Antibody Variants Against an Escallonia Pectinesterase Inhibitor Domain

Our target is a pectinesterase inhibitor domain-containing protein from Escallonia.

Its sequence is: MYVVGTATSAVPTTFIEGSCKVTRFPAVCVQSLSAQATAIGRDPQKLAQTSLFVSLARAKSTKLFMLQLAKLRGLRANEHAALKDCLDNMDDGVDRLRQSVREFEELVKAQGEDILWHKSNIATWVSSAMDSEETCKDGLNQPALDGKMKNSITTRIEDATKVTSNALAFLNTL

We start from this antibody Fv, with its heavy chain (HC) and light chain (LC) each numbered sequentially: VH: EVQLVESGGGLVQPGGSLRLSCAASGFDFSDSSMTWVRQAPGKGLEWVSVIKYYGFINYADSVKGRFTISRHNSKNTLFLQMNSLRAEDTAVYYCARKEGRIGLAVWGQGTTVTVSS VL: DIQMTQSPSSLSASVGDRVTITCRASQSVKNKLNWYQQKPGKAPKLLIFAASRLFTGAPSRFSGSGSGTDFTLTISSLQPEDFATYYCQQYPYGMPITFGQGTKLEIK

Structure prediction before any mutation:
Amino acid sequence: MYVVGTATSAVPTTFIEGSCKVTRFPAVCVQSLSAQATAIGRDPQKLAQTSLFVSLARAKSTKLFMLQLAKLRGLRANEHAALKDCLDNMDDGVDRLRQSVREFEELVKAQGEDILWHKSNIATWVSSAMDSEETCKDGLNQPALDGKMKNSITTRIEDATKVTSNALAFLNTL
Amino acid sequence: EVQLVESGGGLVQPGGSLRLSCAASGFDFSDSSMTWVRQAPGKGLEWVSVIKYYGFINYADSVKGRFTISRHNSKNTLFLQMNSLRAEDTAVYYCARKEGRIGLAVWGQGTTVTVSS
Amino acid sequence: DIQMTQSPSSLSASVGDRVTITCRASQSVKNKLNWYQQKPGKAPKLLIFAASRLFTGAPSRFSGSGSGTDFTLTISSLQPEDFATYYCQQYPYGMPITFGQGTKLEIK
């Protein structure tokens, strides 16, 4: 699939694919960013910023999925309790990622020593968000909760955490 | 059996360097976040540094710029390179595994660092 | 940074006593508070995580309570092996991890 000699439509995807090879989760990395290829281009800063925004979107989507599950009839009392605890942790994670995205907007404007300060803040808040997501997942790790609810939430949290891990990897290269 | 074993402690002069090691076994080290915690004689616990499985690293202010945490995943080993040592760095140094919401569930037995002329 | 303040710094008690140790965080840590026991010459052992969850293998006489900024560790009936130093720790709102200064529990 080739157009024009410079392969302009293939080049933005090639940059994402190449950048993702060095992350802990290359397949998730490519899958989560491919739709944003035009916005990213070949810009490492745009790659990091976009990956962080995608991380926030995945965490929010996971939270919304869990809110919908919390409204279902037929959940046992222990399932409701675990879901409420997990939602509280996901809410914390979403807040930290939102904070990180806002700080990245300041990083883009920054010069000199301020760049390192903003990077440090973002890395800290992203790490806190990952801790919250994992706390949610670990709270579901009880034999009494085995079943479709646990599995579906765990799968979504793991996906969100992997996307977020990849974003942090890109931030660290800036 | 999950196990952490520290080594590399000893007596060193102020301004000197030491490298501590923590050998891990019984768990997936590459997927684990690891921490150093120290305890000066007769004092409480003080967090020193963390290295998370996804590459995030941080240090206590008291050691920033002097200490470097690192890991070798294929050898299941955590390290703490300590440079420009001071008397106040004298402590037992513990490595510990960070386990999600559970916290520091697995600790080594500690290795003693004494900084004295 | 989140500061953790324990009270009291030390106390004396007899076997069979009910003992209460408190920990206050400088800002809310929700339920993300752990308790550790440390005997002289030994590494700390995790007792309680998530403010109130008993860690595997910890004796059932230990319980934790609280949320937000104020937390309590309770030993319902003190045993000879419970004489130790106890630490609270906020975990895991990212960095830095902070411990309380410790509470030494001594035999009366």

Every structure here is computed, and every verdict on binding is drawn from those predictions, with nothing measured.

We begin with LC K30I, in CDR-L1, and this mutant scores below the parent sequence. The lysine lies against target D92 and forms a salt bridge with it. Isoleucine still rests on that aspartate, but it has no charge to offer. Nearby, LC K32 trades its hydrogen bond to target N89 for one to target S132. The likely lesson is that an acidic spot on the target wants a positive partner as well as something to touch, and we keep the lysine.

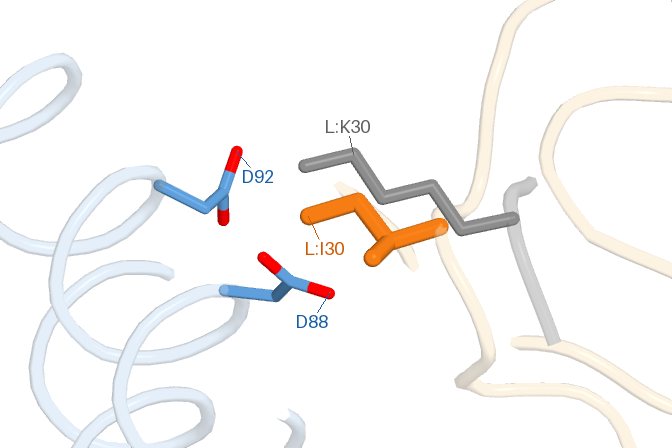
LC K30I is shown near target D88 and D92, with the old side chain in gray, the new one in orange and target residues in blue. Here and below, any dashes link polar atoms that lie close in one sampled model; only those that persist from model to model count as bonds in the text.

Now we move to CDR-H2 and make HC Y53D. The modelled interface deteriorates sharply. In the parent sequence, this tyrosine leans on target R24 and E134, with a backbone hydrogen bond to the arginine and a further hydrogen bond to the glutamate. With aspartate there, the prediction cannot place the antibody reliably, so we have no new contacts to read. You might expect an acid to suit R24, but it plausibly gives up the ring's broad surface while bringing a negative charge toward E134. The tyrosine stays.

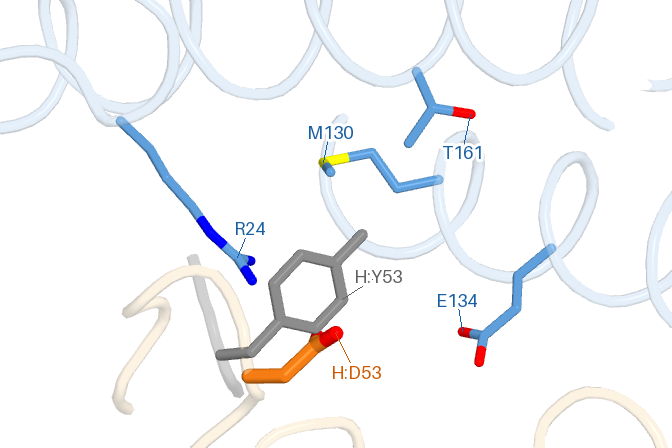
This view of HC Y53D includes target R24, M130, E134 and T161.

The next mutant pairs HC Y53L with HC R101N, and it scores far below the parent sequence. Again, no trustworthy arrangement of the complex emerges. Leucine is hydrophobic but lacks the flat ring and hydroxyl of the tyrosine that meets target R24 and E134. In CDR-H3, asparagine is much shorter than the arginine, which lies along target T135 and D138 and hydrogen-bonds to D138 through its backbone. Either loss could matter, and we cannot divide the blame. Neither replacement is kept.

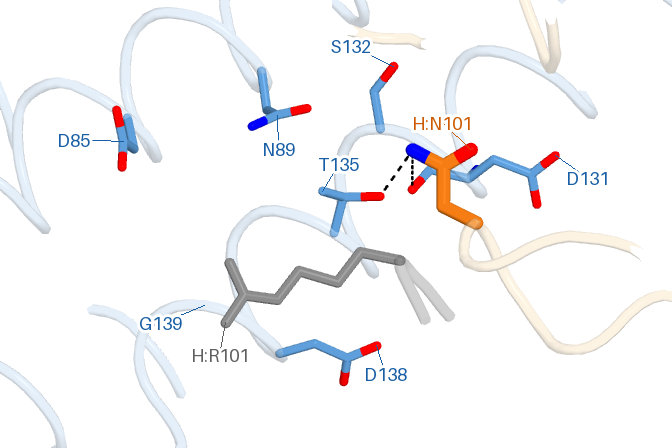
HC R101N appears with target D85, N89, D131, S132, T135, D138 and G139.

What about HC E99N together with LC Y93S? The mutant scores about level with the parent sequence. HC E99, in CDR-H3, has no consistent contact with the target, and the asparagine only grazes target D138. In CDR-L3, the tyrosine's packing against target D92 gives way to a backbone hydrogen bond between the new serine and target S128. This suggests that the tyrosine is dispensable, although the two replacements could be offsetting each other. The parent sequence is unchanged.

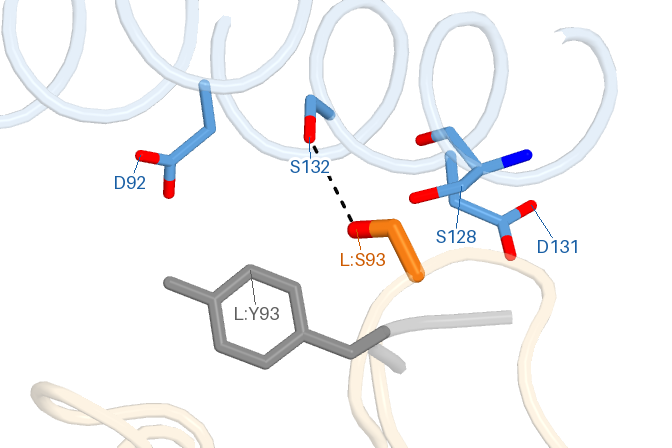
Here is LC Y93S, drawn with target D92, S128, D131 and S132.

Staying in CDR-L3, we combine LC P92K with LC Y93H, and the modelled interface improves. The proline only brushes target D131, and the lysine that replaces it finds no lasting partner. The histidine, however, leaves behind the tyrosine's contact with target D92 and settles against target S128, D131, S132 and T135. It hydrogen-bonds to T135 and to both the side chain and backbone of S132. A compact ring that can donate and accept hydrogen bonds seems well matched to this polar stretch of helix.

The rest of the interface adjusts too. HC S30 and HC G100 gain backbone hydrogen bonds to target R24 and T135, respectively, while HC Y53 lets go of target E134 and HC K98 loses its salt bridge to target D131. The histidine is the more visible contributor, but removing a proline may also reshape the loop, so the credit belongs to the pair. Both enter the parent sequence.

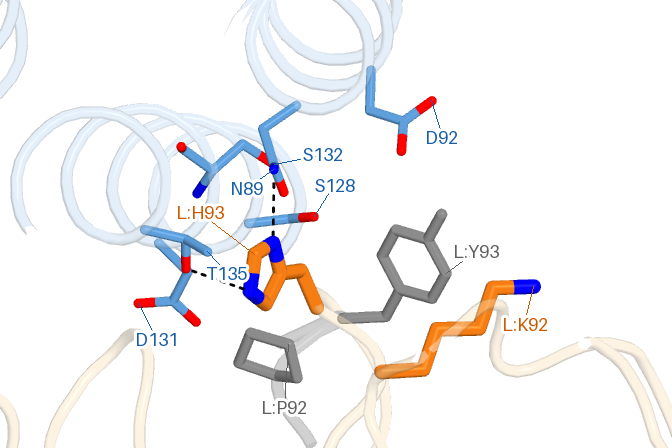
LC Y93H and LC P92K are displayed alongside target N89, D92, S128, D131, S132 and T135.

With HC Y54R, back in CDR-H2, we get a mutant that scores well below this new parent sequence. The tyrosine hydrogen-bonds to the side chain and backbone of target S127, and it packs against that serine and target M130 and L168. The arginine version yields no dependable model of the complex. Methionine and leucine make a greasy surface, which probably suits an aromatic ring much better than a charged group. We retain the tyrosine.

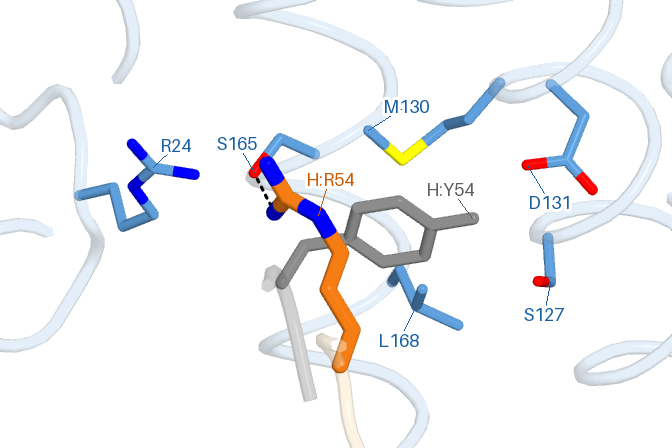
Target R24, S127, M130, D131, S165 and L168 surround HC Y54R in this close-up.

Next comes LC G94S, in CDR-L3, and the modelled interface deteriorates. The glycine makes a backbone hydrogen bond to target S128, whereas serine makes only glancing contact there. HC Y53 regains its hold on target E134, but HC Y54 loses its bond to the backbone of target S127, HC G100 loses its bond to target T135, and LC H93 comes off target D131. Perhaps the loop needs glycine's small size or backbone freedom to sit properly. Glycine remains.

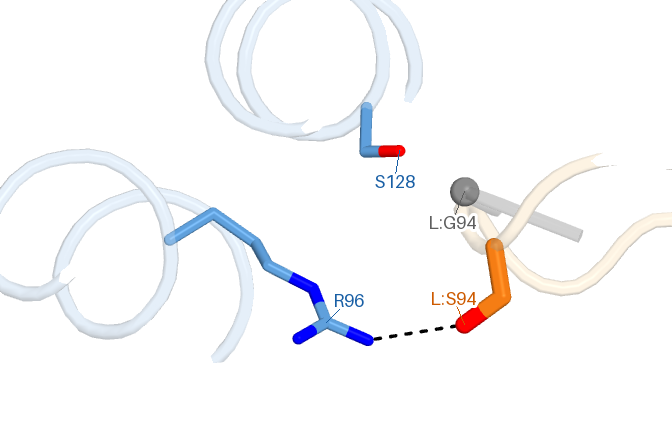
LC G94S is pictured with target R96 and S128.

Take now HC R101Y with LC H93N, a combination that scores below the parent sequence. At HC 101, tyrosine lies against target D138 and G139 just as arginine does, though without a positive charge beside the aspartate. At LC 93, asparagine hydrogen-bonds to target N89, S132 and T135 and still touches target D131, but it lacks the histidine's packing on S128, S132 and T135. The backbone bond from LC G94 also shifts from target S128 to D131. Lost ring packing, lost charge or both could explain the drop, and we carry neither replacement forward.

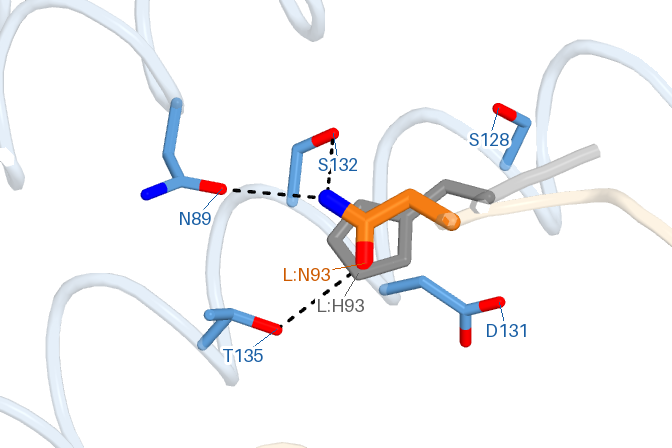
The LC H93N replacement is seen with target N89, S128, D131, S132 and T135.

Turning to CDR-L2, we try LC R53F, and the mutant scores above the parent sequence. The arginine just skims target Q142, and the phenylalanine has no regular contact with the target at all. No other contacts are seen to change, so they do not explain the gain. LC F53 joins the parent sequence.

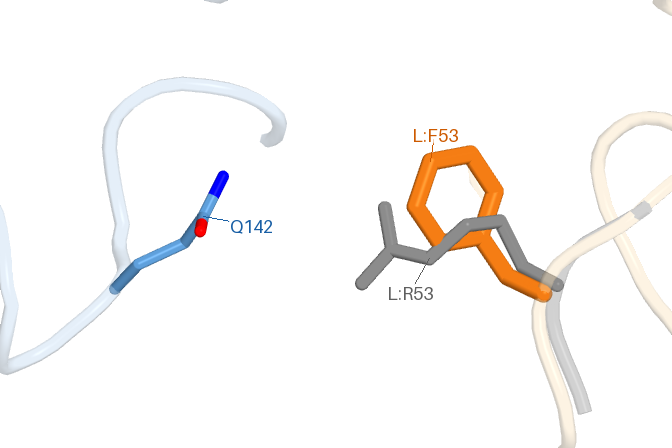
LC R53F is drawn together with target Q142.

When we make LC M95P, in CDR-L3, the modelled interface deteriorates badly. The methionine does not consistently reach the target, and the proline only just meets target D131. The losses appear on the other chain. HC Y54 gives up its packing on target S127 and its bond to that residue's backbone, and HC G100 loses its bond to target T135. Proline may constrain the loop, or the methionine may help support the neighbouring HC loops. So a residue can matter without touching the target, and this one stays.

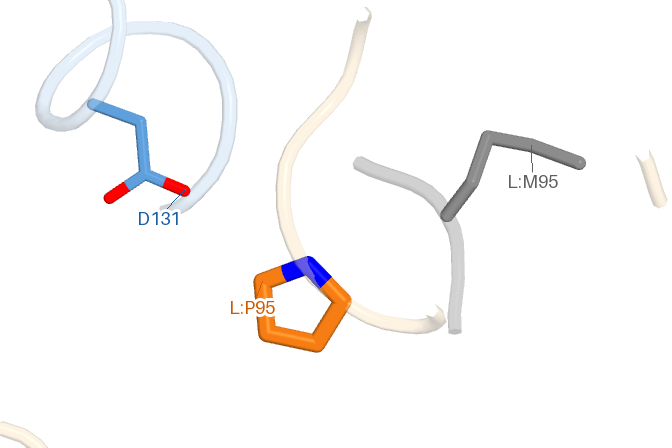
This close-up shows LC M95P and target D131.

Our next replacement is HC K98F, in CDR-H3. Here the modelled interface improves. Recall that this lysine has already lost its salt bridge to target D131; it now only brushes that residue, as does the phenylalanine. The backbone hydrogen bond from HC R101 moves from target D138 to T135, HC Y53 loses its backbone bond to target R24, and HC E99 comes near the like charge of target D138. Those shifts do not obviously add up to a gain. One possibility is that a ring supports the loop better than a lysine without a partner. We adopt HC F98.

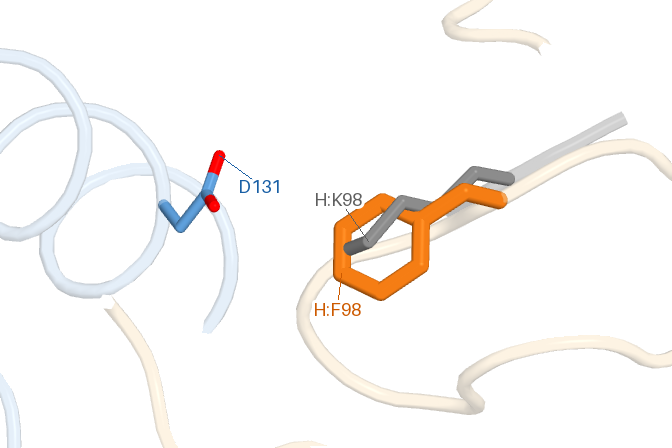
HC K98F is shown in relation to target D131.

Then we have LC F53Y with LC H93D, which scores far below the parent sequence. Neither ring at LC 53 engages the target. At LC 93, aspartate keeps a hydrogen bond to target S132 and touches target D131, but loses the histidine's contacts with S128 and T135, and its negative charge sits close to that of D131. HC S30 and HC Y53 regain backbone bonds to target R24, while HC K52 loses its bond to target S127 and HC G100 its bond to T135. The aspartate is the natural suspect, though this mutant does not isolate it. Both replacements are dropped.

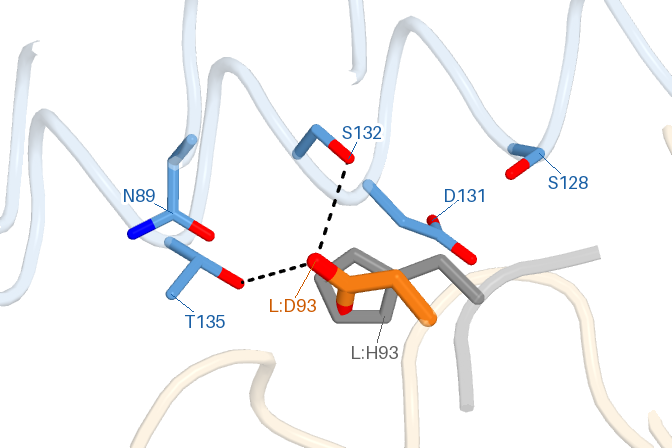
LC H93D is viewed among target N89, S128, D131, S132 and T135.

Consider LC H93E on its own. The modelled interface deteriorates steeply. Glutamate touches target D131 and hydrogen-bonds to target T135, but the histidine's contacts with target S128 and S132 are gone. LC K32 picks up a bond to T135, while HC K52 and HC G100 lose the same bonds as in the aspartate mutant. This time a single replacement is responsible, which supports the idea that an acid is a poor substitute for the ring beside target D131. We keep the histidine.

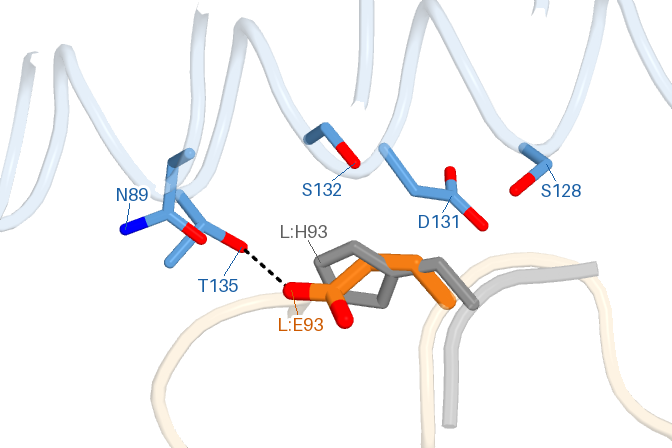
Target N89, S128, D131, S132 and T135 are drawn around LC H93E.

We return to CDR-H2 for HC Y54D, and the mutant scores a long way below the parent sequence. Aspartate still hydrogen-bonds to target S127 and touches target M130 and L168. It loses the tyrosine's packing on S127, along with the bonds to that serine's backbone and to target D131. HC Y53 gains contact with M130 and LC G94 bonds to target S128, but LC H93 no longer packs on target S128 or S132. Since both charges fare poorly at HC 54, the site appears to want a large, neutral side chain, and the tyrosine stays.

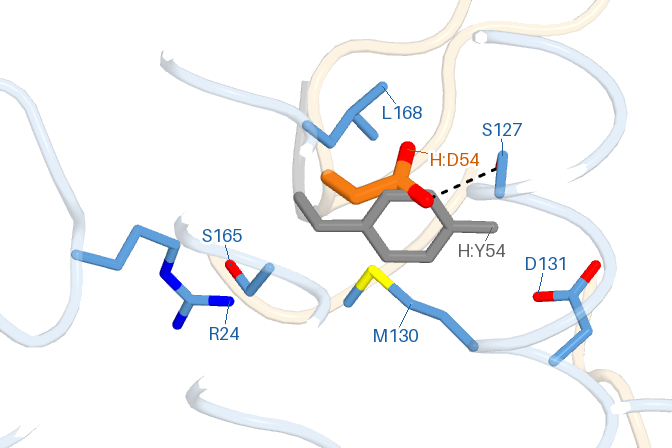
HC Y54D is presented with target R24, S127, M130, D131, S165 and L168.

That leaves the parent sequence carrying HC K98F, LC R53F, LC P92K and LC Y93H as our best design. It scores far above the starting antibody, and its interface is predicted with confidence.

Its sequence is: VH: EVQLVESGGGLVQPGGSLRLSCAASGFDFSDSSMTWVRQAPGKGLEWVSVIKYYGFINYADSVKGRFTISRHNSKNTLFLQMNSLRAEDTAVYYCARFEGRIGLAVWGQGTTVTVSS VL: DIQMTQSPSSLSASVGDRVTITCRASQSVKNKLNWYQQKPGKAPKLLIFAASFLFTGAPSRFSGSGSGTDFTLTISSLQPEDFATYYCQQYKHGMPITFGQGTKLEIK

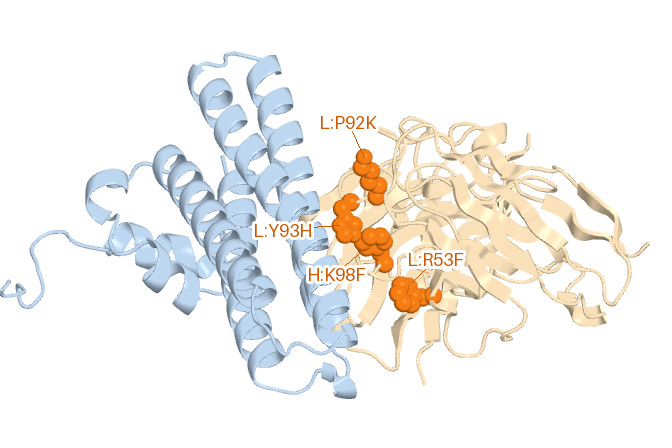
The whole final complex has the target in pale blue and the antibody in pale orange, with orange spheres marking side chains that differ from the start.

So what does this target want from a binder? The predictions favor aromatic side chains in CDR-H2, with HC Y54 on target S127, M130 and L168, and HC Y53 against target R24. They favor histidine at LC 93, a neutral or positive ring that can pack and hydrogen-bond along target S128, D131, S132 and T135, and lysine at LC 30 facing target D88 and D92. The model also has HC D31 paired with target R24, HC K52 with target D131, LC K32 with target N89, and HC F56 on target A123, T124 and S127, though these are never varied. HC R101 covers target T135, D138 and G139, but is never changed alone.

Around those contacts, the predictions favor keeping LC G94 and LC M95, and they prefer phenylalanine at HC 98 and LC 53 for reasons the contacts leave unclear. They argue against an acid at HC 53 or LC 93, either charge at HC 54, trading the charge at LC 30 for a hydrophobic side chain, and proline at LC 95.